Substitutions in a nanobody against SKIP19

Target, the Arabidopsis thaliana F-box protein SKIP19: MASSSSPPAAMEVGESTNWTELPPELTSAILHRLGAIEILENAQKVCRSWRRVCKDPSMWRKIDMHNLGDLDDMDYNLEIMCRHAVDRSQGGLVDIGIWYFGTVDLLNYIAHRSSNLRSLRLIRCSQITDDGFVEAVVKLPLEELELSYCSFSVESLRVVGQCCLNMKTLKLNKHPQKENDDDALAIAETMPKLRHLQLCGNGLSDTGLNAILDNCSNLEHLDLRRCFNVNLVGDLQKRCFESVKVVRHPNDSIHDIDIGSSEDEDPYDFSDIDLMSGDDDFEGYYDFSGASDFSDYDQFDF

Starting binder, a 119-residue nanobody: QVQLQESGGGLVQAGGSLRLSCAASGYDFDYYAMGWYRQAPGKEREFVATISSGGSTYYADSVKGRFTISRDNAKNTVYLQMNSLKPEDTAVYYCAADWGSEYEDYDYWGQGTQVTVSS

Predicted starting complex, target first:
Amino acid sequence: MASSSSPPAAMEVGESTNWTELPPELTSAILHRLGAIEILENAQKVCRSWRRVCKDPSMWRKIDMHNLGDLDDMDYNLEIMCRHAVDRSQGGLVDIGIWYFGTVDLLNYIAHRSSNLRSLRLIRCSQITDDGFVEAVVKLPLEELELSYCSFSVESLRVVGQCCLNMKTLKLNKHPQKENDDDALAIAETMPKLRHLQLCGNGLSDTGLNAILDNCSNLEHLDLRRCFNVNLVGDLQKRCFESVKVVRHPNDSIHDIDIGSSEDEDPYDFSDIDLMSGDDDFEGYYDFSGASDFSDYDQFDF
Amino acid sequence: QVQLQESGGGLVQAGGSLRLSCAASGYDFDYYAMGWYRQAPGKEREFVATISSGGSTYYADSVKGRFTISRDNAKNTVYLQMNSLKPEDTAVYYCAADWGSEYEDYDYWGQGTQVTVSS
């Protein structure tokens, strides 16, 4: 009777001779599940067959630089590693995610070498200026953008929407904000092709939500978690559920969103608290003391 | 923007010595494996020596004991000290770099420097 075991974990690809004798197609399928760090530090060192697969540009169409934010404890420099991964893509990069270490110089490096980039995800990249972000991004054919805890202005968002005409997925995650419709209006004005919108912690009101529903007629998924200035009842609730297939409500759990926390408990757990809303003094970029968990974002983040 | 520039090649008599240098520019190469390869006219490029990011060295059998690879991370430079040179060492020598790998399929290559050993 044949027995099968789970594929080995990325970091634990070991000395098993069975794994080194796999057909290249199976090796490729296994290795495509790994992030860039695991490939460069471990998988490419297993044997010549695995190294050949790891150097194929097709392996680098998507680069995932997820990390725990413990930059001082690492034996390697993530920015240099990221540039090396981008080089391996040989211009074929379509999807890249960067946590913590992103800089304007790195964004420019990526943009100059990745003319077909469709998806950019920046999580807790506090060193990127508004001007640097816009300059790098407006030349890219982006369809997906994530900006989580990155402090970009509404004007930057508006310019991106004006220049990236095929935006279909936007994740714009913040710590809960005071009432402010500026992001929602910019999205409504510039991103009519959106199918997926995540606005965790946004300050939008019912007015901003109606503007989005008026102008984003292709919207399929709308995530309003921690949007405490939206009152999703009555006509607005009906409109939202008739127009959008999946809606996440302001008080829904956020345990599946990567907010960069290294702890299970967020000091601003809003699942049952209204007293902390409306305070601009949130130090959102702090609440993390080095993330200990990796991103668990959904499958529509391809 | 990784660039590798070799120097130190030239003409030398059999039994002589040469020291090749490879200056790397761009970022710090502390994290890279660096190596030397050579290609004689009409032949395939062949491995000569490699040095890991941690300083571990490996040599082709044909040069072991005669050649020494070393690196100076403060100068972003790797060296190949070639002693007891033989006419069969005549080749274009290429510097190469890759992320932390002991295998020879490197991503970055220099332009090469000619070494000619006369009998």

The site is mostly helical and rich in basic residues, including target K45, R48, R51, K55, R83 and R88. In the starting model, binder W99 in CDR3 rests against target L40, I80, M81 and H84, while binder D98 and D107 form salt bridges nearby. CDR1 tyrosines gather around target I80.

Numbering is sequential along each chain, not by an antibody scheme, and all substitutions are in the binder. Every structure and binding outcome here is a computational estimate, and none has been measured. Each variant is built from and compared with the incumbent, the best design so far.

Variant 1 combines Y27R in CDR1 with S53R in CDR2. Binder Y27 lies against target I80 and R83, and S53 has no stable partner. The pair likely makes a better binder than the starting design and is carried forward. Binder R27 lies against target R83 despite their like charges, binder R53 forms a salt bridge with target E41, and binder Y32 loses its hydrogen bond to target H84. The gain cannot be assigned to either arginine from this variant alone.

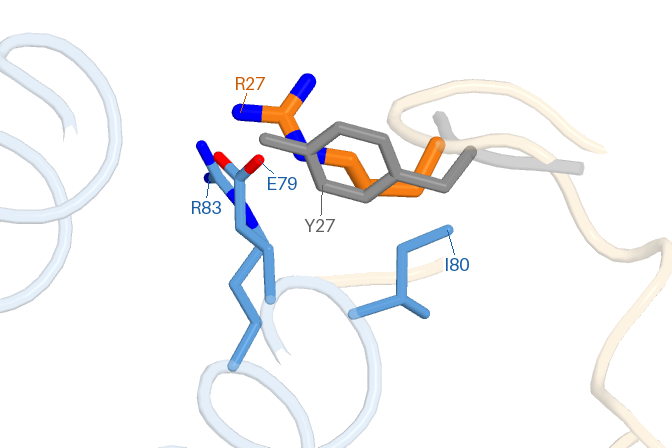
Y27R beside target E79, I80 and R83, with the old side chain gray, the new one orange and target residues blue. Each close-up shows one of several predicted models, with close polar atoms joined by dashes; the text counts only contacts that most of the models share.

Variant 2 makes R27Y, R53K and D107T. The two arginines contact target R83 and E41, respectively, while binder D107 pairs with target K55 and R88 and hydrogen-bonds to target H84. Predicted binding worsens greatly, and the incumbent stays. The binder can no longer be placed reliably. Removing a carboxylate from between basic side chains is a plausible cause, though the other substitutions may contribute.

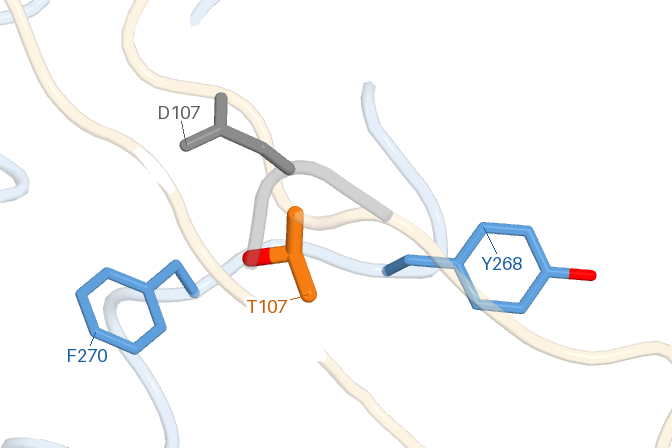
D107T near target Y268 and F270, with the old binder superimposed on the new pose.

Variant 3 carries R27D, D28L, D105W and Y106E. Binder R27 meets target R83, and binder D28 grazes target I80. Binder D105 makes backbone hydrogen bonds with target R51 and K55, which binder Y106 only brushes. Predicted affinity is severely compromised, and the set is dropped. No trustworthy pose emerges, so contacts cannot show which substitution is responsible.

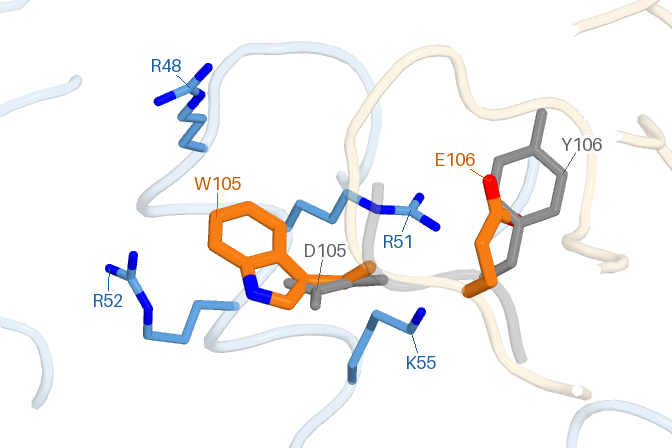
D105W and Y106E with target R48, R51, R52 and K55.

Variant 4 introduces D28E, R53S, G100D and E102S. Binder D28 grazes target I80, binder R53 pairs with target E41, and binder G100 and E102 only skim target K45. Modelled binding strength seems far higher than for the incumbent, and all four are kept. Binder D100 now leans on target K45 and makes a salt bridge and a backbone hydrogen bond with target R51. Binder Y32 and D98 gain hydrogen bonds to target H84. Binder E28 and S102 remain marginal, and S53 gives up the bridge to target E41. Moving an acid along CDR3 may suit the basic surface, but its effect is not isolated.

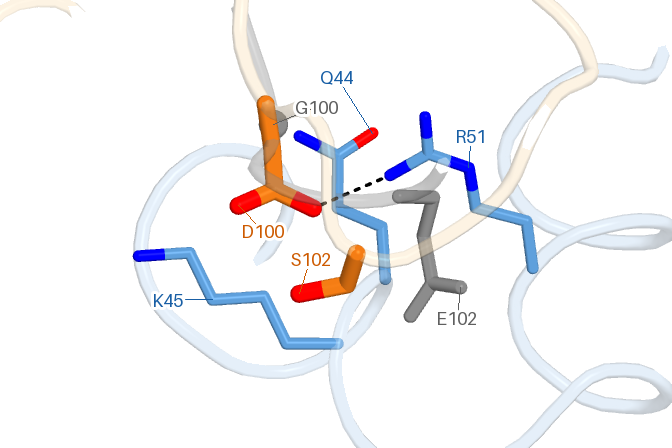
E102S and G100D with target Q44, K45 and R51.

Variant 5 makes G26E, S53R and Y106F. Binder G26 and S53 have no lasting contacts, and Y106 brushes target K55. This binder is likely on par with the incumbent, which stays. Binder E26 finds no partner, and F106 remains peripheral. Binder R53 pairs with target E41 and hydrogen-bonds to the backbone of target D75, but sits near the positive charge of target K45. Elsewhere, binder D105 gains a bridge to target K55, while binder D98 loses its hydrogen bond to target H84. Gains and costs may cancel.

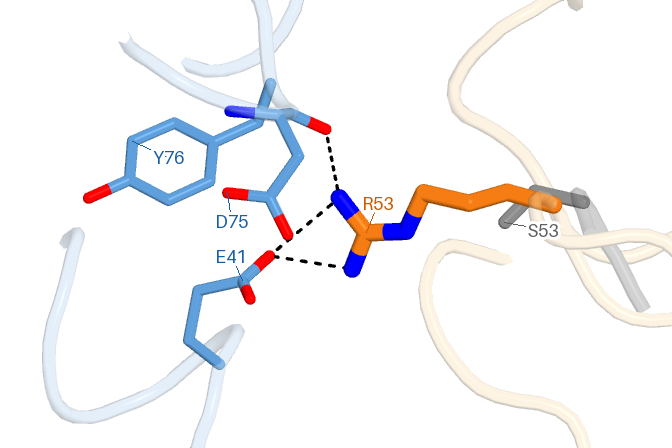
S53R with target E41, D75 and Y76.

Variant 6 pairs S101T with S102P in CDR3. Binder S101 has no persistent contact, and S102 skims target K45. Predicted binding improves, and this becomes the incumbent. The pose shifts: binder T101 rests on target R51 and hydrogen-bonds to it, while binder P102 takes over from D100 against target K45. Threonine adds a methyl group while keeping a hydroxyl, and proline restricts the backbone, so together they may hold the loop against these long side chains.

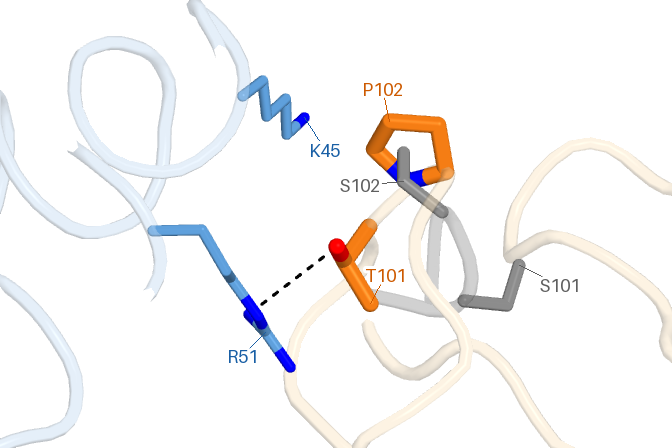
S102P and S101T with target K45 and R51.

Variant 7 combines Y58N with T101S and P102S. Binder Y58 in CDR2 makes no stable contact, while T101 and P102 engage target R51 and K45. Expected affinity is compromised, and the incumbent stays. Binder N58 has no partner either, and the serines give up most of their predecessors' contacts. Binder D100 returns to target K45, but binder D98 loses its hydrogen bond to target H84. The CDR3 reversal is the likelier cause.

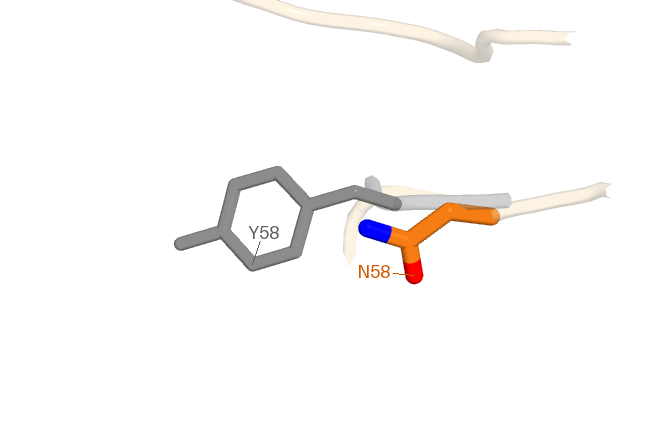
Y58N, with no target residue near enough to draw.

Variant 8 makes Y32S and W99S. Binder Y32 lies against target I80 and H84, hydrogen-bonding to the latter. Binder W99 covers target L40, I80, M81 and H84 and hydrogen-bonds to target E41. Computed binding strength seems far lower than for the incumbent, and the pair is dropped. There is no reliable pose to inspect. Serines are probably too small to cover this largely nonpolar patch, although the two losses cannot be separated.

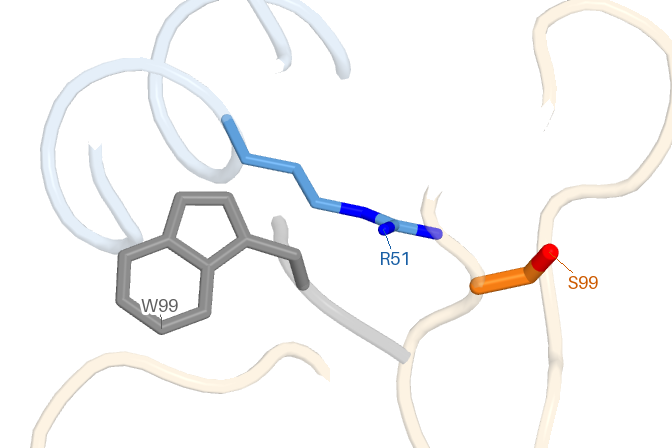
W99S near target R51, with the old binder superimposed on the new pose.

Variant 9 carries Y31W, T101S and P102S. Binder Y31 lies along target D75, Y76, N77 and I80, while binder T101 and P102 meet target R51 and K45. The result is likely a much poorer binder than the incumbent and is not kept. In a shifted pose, binder W31 retains the tyrosine's partners except target D75, and the serines again contribute little. Binder D100 regains its bonds to target R51, while binder D105 loses its backbone bond there. The drop exceeds that of variant 7, which shares both serines, hinting that the larger ring adds a cost.

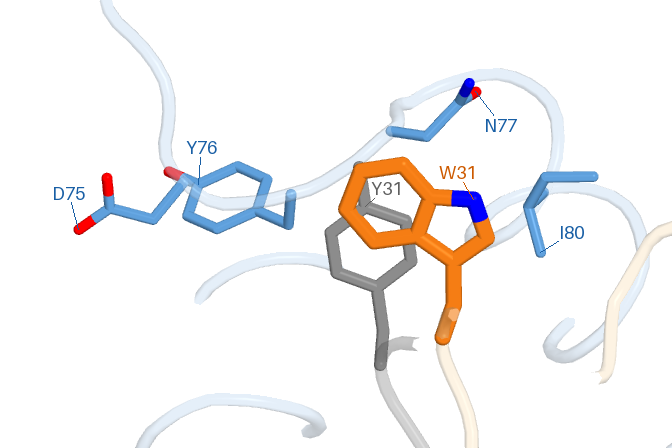
Y31W with target D75, Y76, N77 and I80.

Variant 10 makes G26E alone, at a CDR1 glycine with no stable partner. Predicted binding improves slightly, and the substitution is kept. Binder E26 forms a salt bridge with target R83 and rests against target Y109. Charge pairing probably supplies the small gain. The same glutamate finds no partner in variant 5, so the contact seems to depend on the rest of the binder.

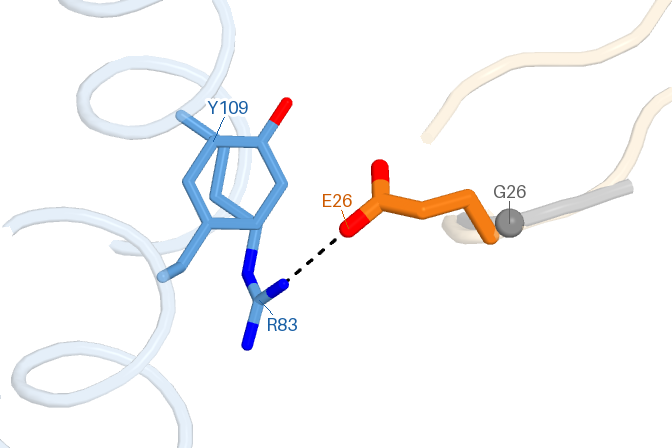
G26E with target R83 and Y109.

Variant 11 introduces S53R, G54S and Y106F. Neither CDR2 residue has a lasting contact, and binder Y106 brushes target R51 and K55. Predicted affinity is essentially unaltered, so the incumbent stays. Binder R53 pairs with target E41, while binder S54 stays free and F106 marginal. Binder W99 also reaches target Y76, and binder D100 bridges to target K45. The added contacts bring no evident net benefit.

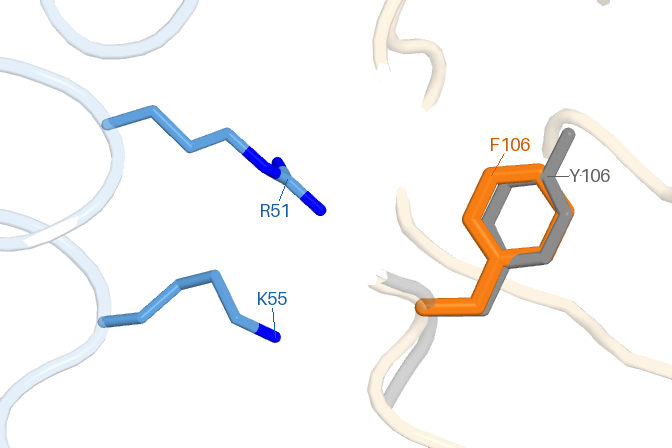
Y106F with target R51 and K55.

Variant 12 makes Y106F alone, removing the hydroxyl from a CDR3 ring that only grazes target R51 and K55. Modelled binding strength seems lower than for the incumbent, which stays. Binder F106 grazes the same residues, and W99 gains target Y76. In CDR1, however, E26 loses target R83 and Y109, and R27 loses target I80. Those distant losses may matter, but the local contacts do not explain the drop.

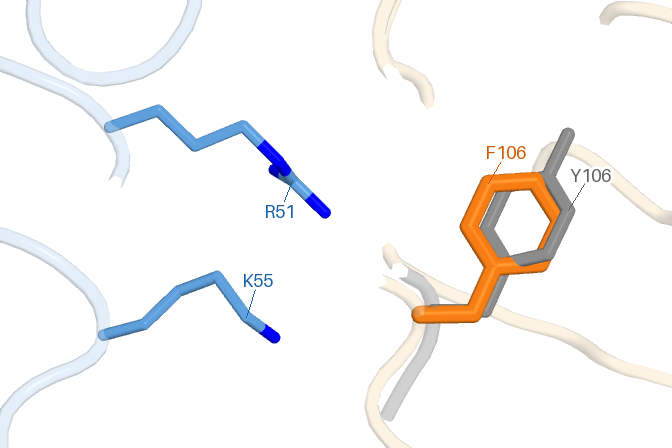
The single substitution Y106F beside target R51 and K55.

Variant 13 combines D30K and A33T with Y106F. The two CDR1 residues have no stable partners, and binder Y106 skims target R51 and K55. This binder is likely level with the incumbent and is not adopted. Binder K30 and T33 stay unengaged, F106 stays marginal, and W99 again reaches target Y76. The CDR1 contacts lost in variant 12 survive here, which may be why no net cost appears.

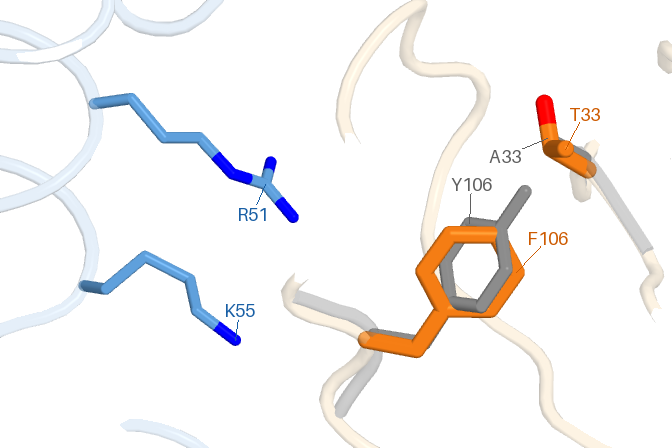
Y106F and A33T with target R51 and K55.

Variant 14 makes S53R, G54S and Y58N, all at CDR2 positions without persistent contacts. Predicted binding holds, and the incumbent stays. Binder R53 pairs with target E41 but again approaches target K45, while binder S54 and N58 find no partners. Binder W99 and D100 gain the same contacts as in variant 11. A bridge to target E41 seems to be worth little here, perhaps because the surrounding surface is so basic.

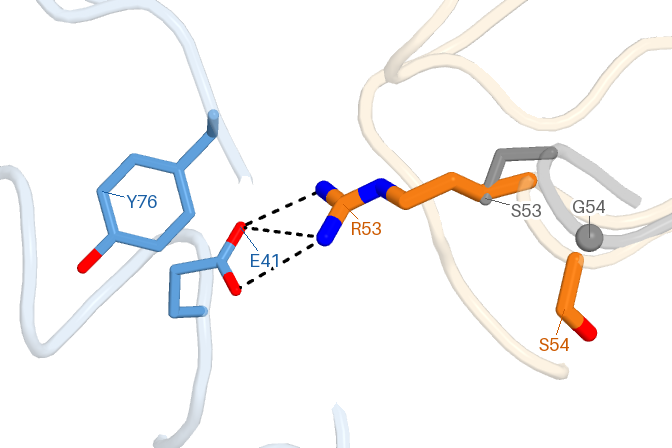
S53R and G54S with target E41 and Y76.

Variant 15 carries E26Y, D105E and Y106F. Binder E26 engages target R83 and Y109. Binder D105 lies against target R51 and K55, with backbone hydrogen bonds to both and a salt bridge to the arginine, and binder Y106 brushes the same pair. Expected affinity is severely compromised, and the set is dropped. Binder Y26 rests on target I80 instead, binder E105 keeps only the backbone bonds, and F106 remains peripheral. Binder R27 loses target I80, R83 and D87, although binder Q1 and E28 pick up target Y109 and N77. Lost charge pairs in both loops probably contribute, with no single substitution clearly to blame.

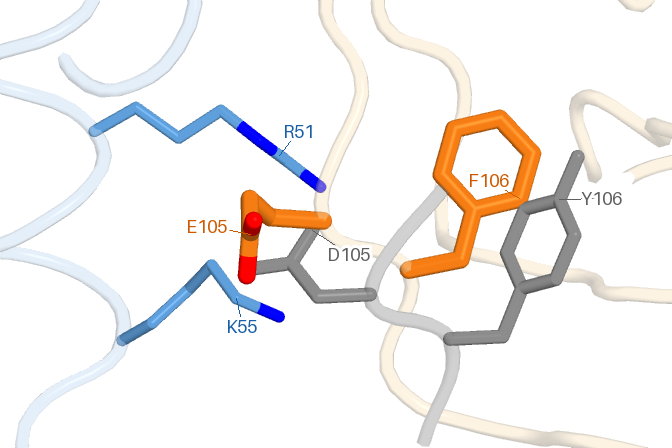
D105E and Y106F with target R51 and K55.

The best design overall is variant 10, which is predicted to bind far better than the start and has a confidently modelled interface. Its net substitutions are G26E, Y27R, D28E, G100D, S101T and E102P.

Final sequence: QVQLQESGGGLVQAGGSLRLSCAASEREFDYYAMGWYRQAPGKEREFVATISSGGSTYYADSVKGRFTISRDNAKNTVYLQMNSLKPEDTAVYYCAADWDTPYEDYDYWGQGTQVTVSS

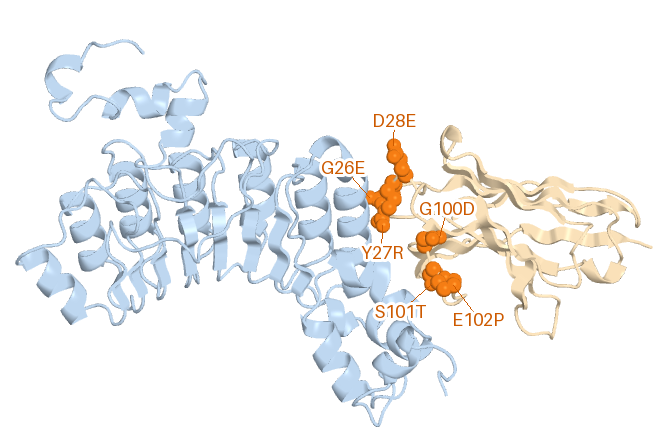
The whole final complex, with the target pale blue, the binder pale orange and side chains that differ from the start as orange spheres.

The predictions favor a binder with an aromatic core and well-placed acids around it. Binder W99 covers the patch at target L40, I80, M81 and H84, flanked by binder tyrosines 31, 32 and 108. Binder D98, E104, D105 and D107 meet the basic cluster of target R48, R51, K55 and R88. Threonine and proline are favored together at binder 101 and 102, where they join Y103 in lying against target K45 and R51. In CDR1, E26 adds a slight predicted benefit beside target R83, and binder R27 pairs with target D87. Binder E28 and D100 arrive as part of a large gain, but neither is a main contact in the final model.

The predictions disfavor shrinking binder Y32 and W99 together, returning 101 and 102 to serine, and combinations that enlarge Y31 or replace D105 or D107, even one that keeps the charge with D105E. Y106F is unfavorable alone and at best neutral in combination. Adding S53R and its CDR2 neighbors to the later designs brings no predicted gain, so an extra salt bridge is not by itself a sign of a better design.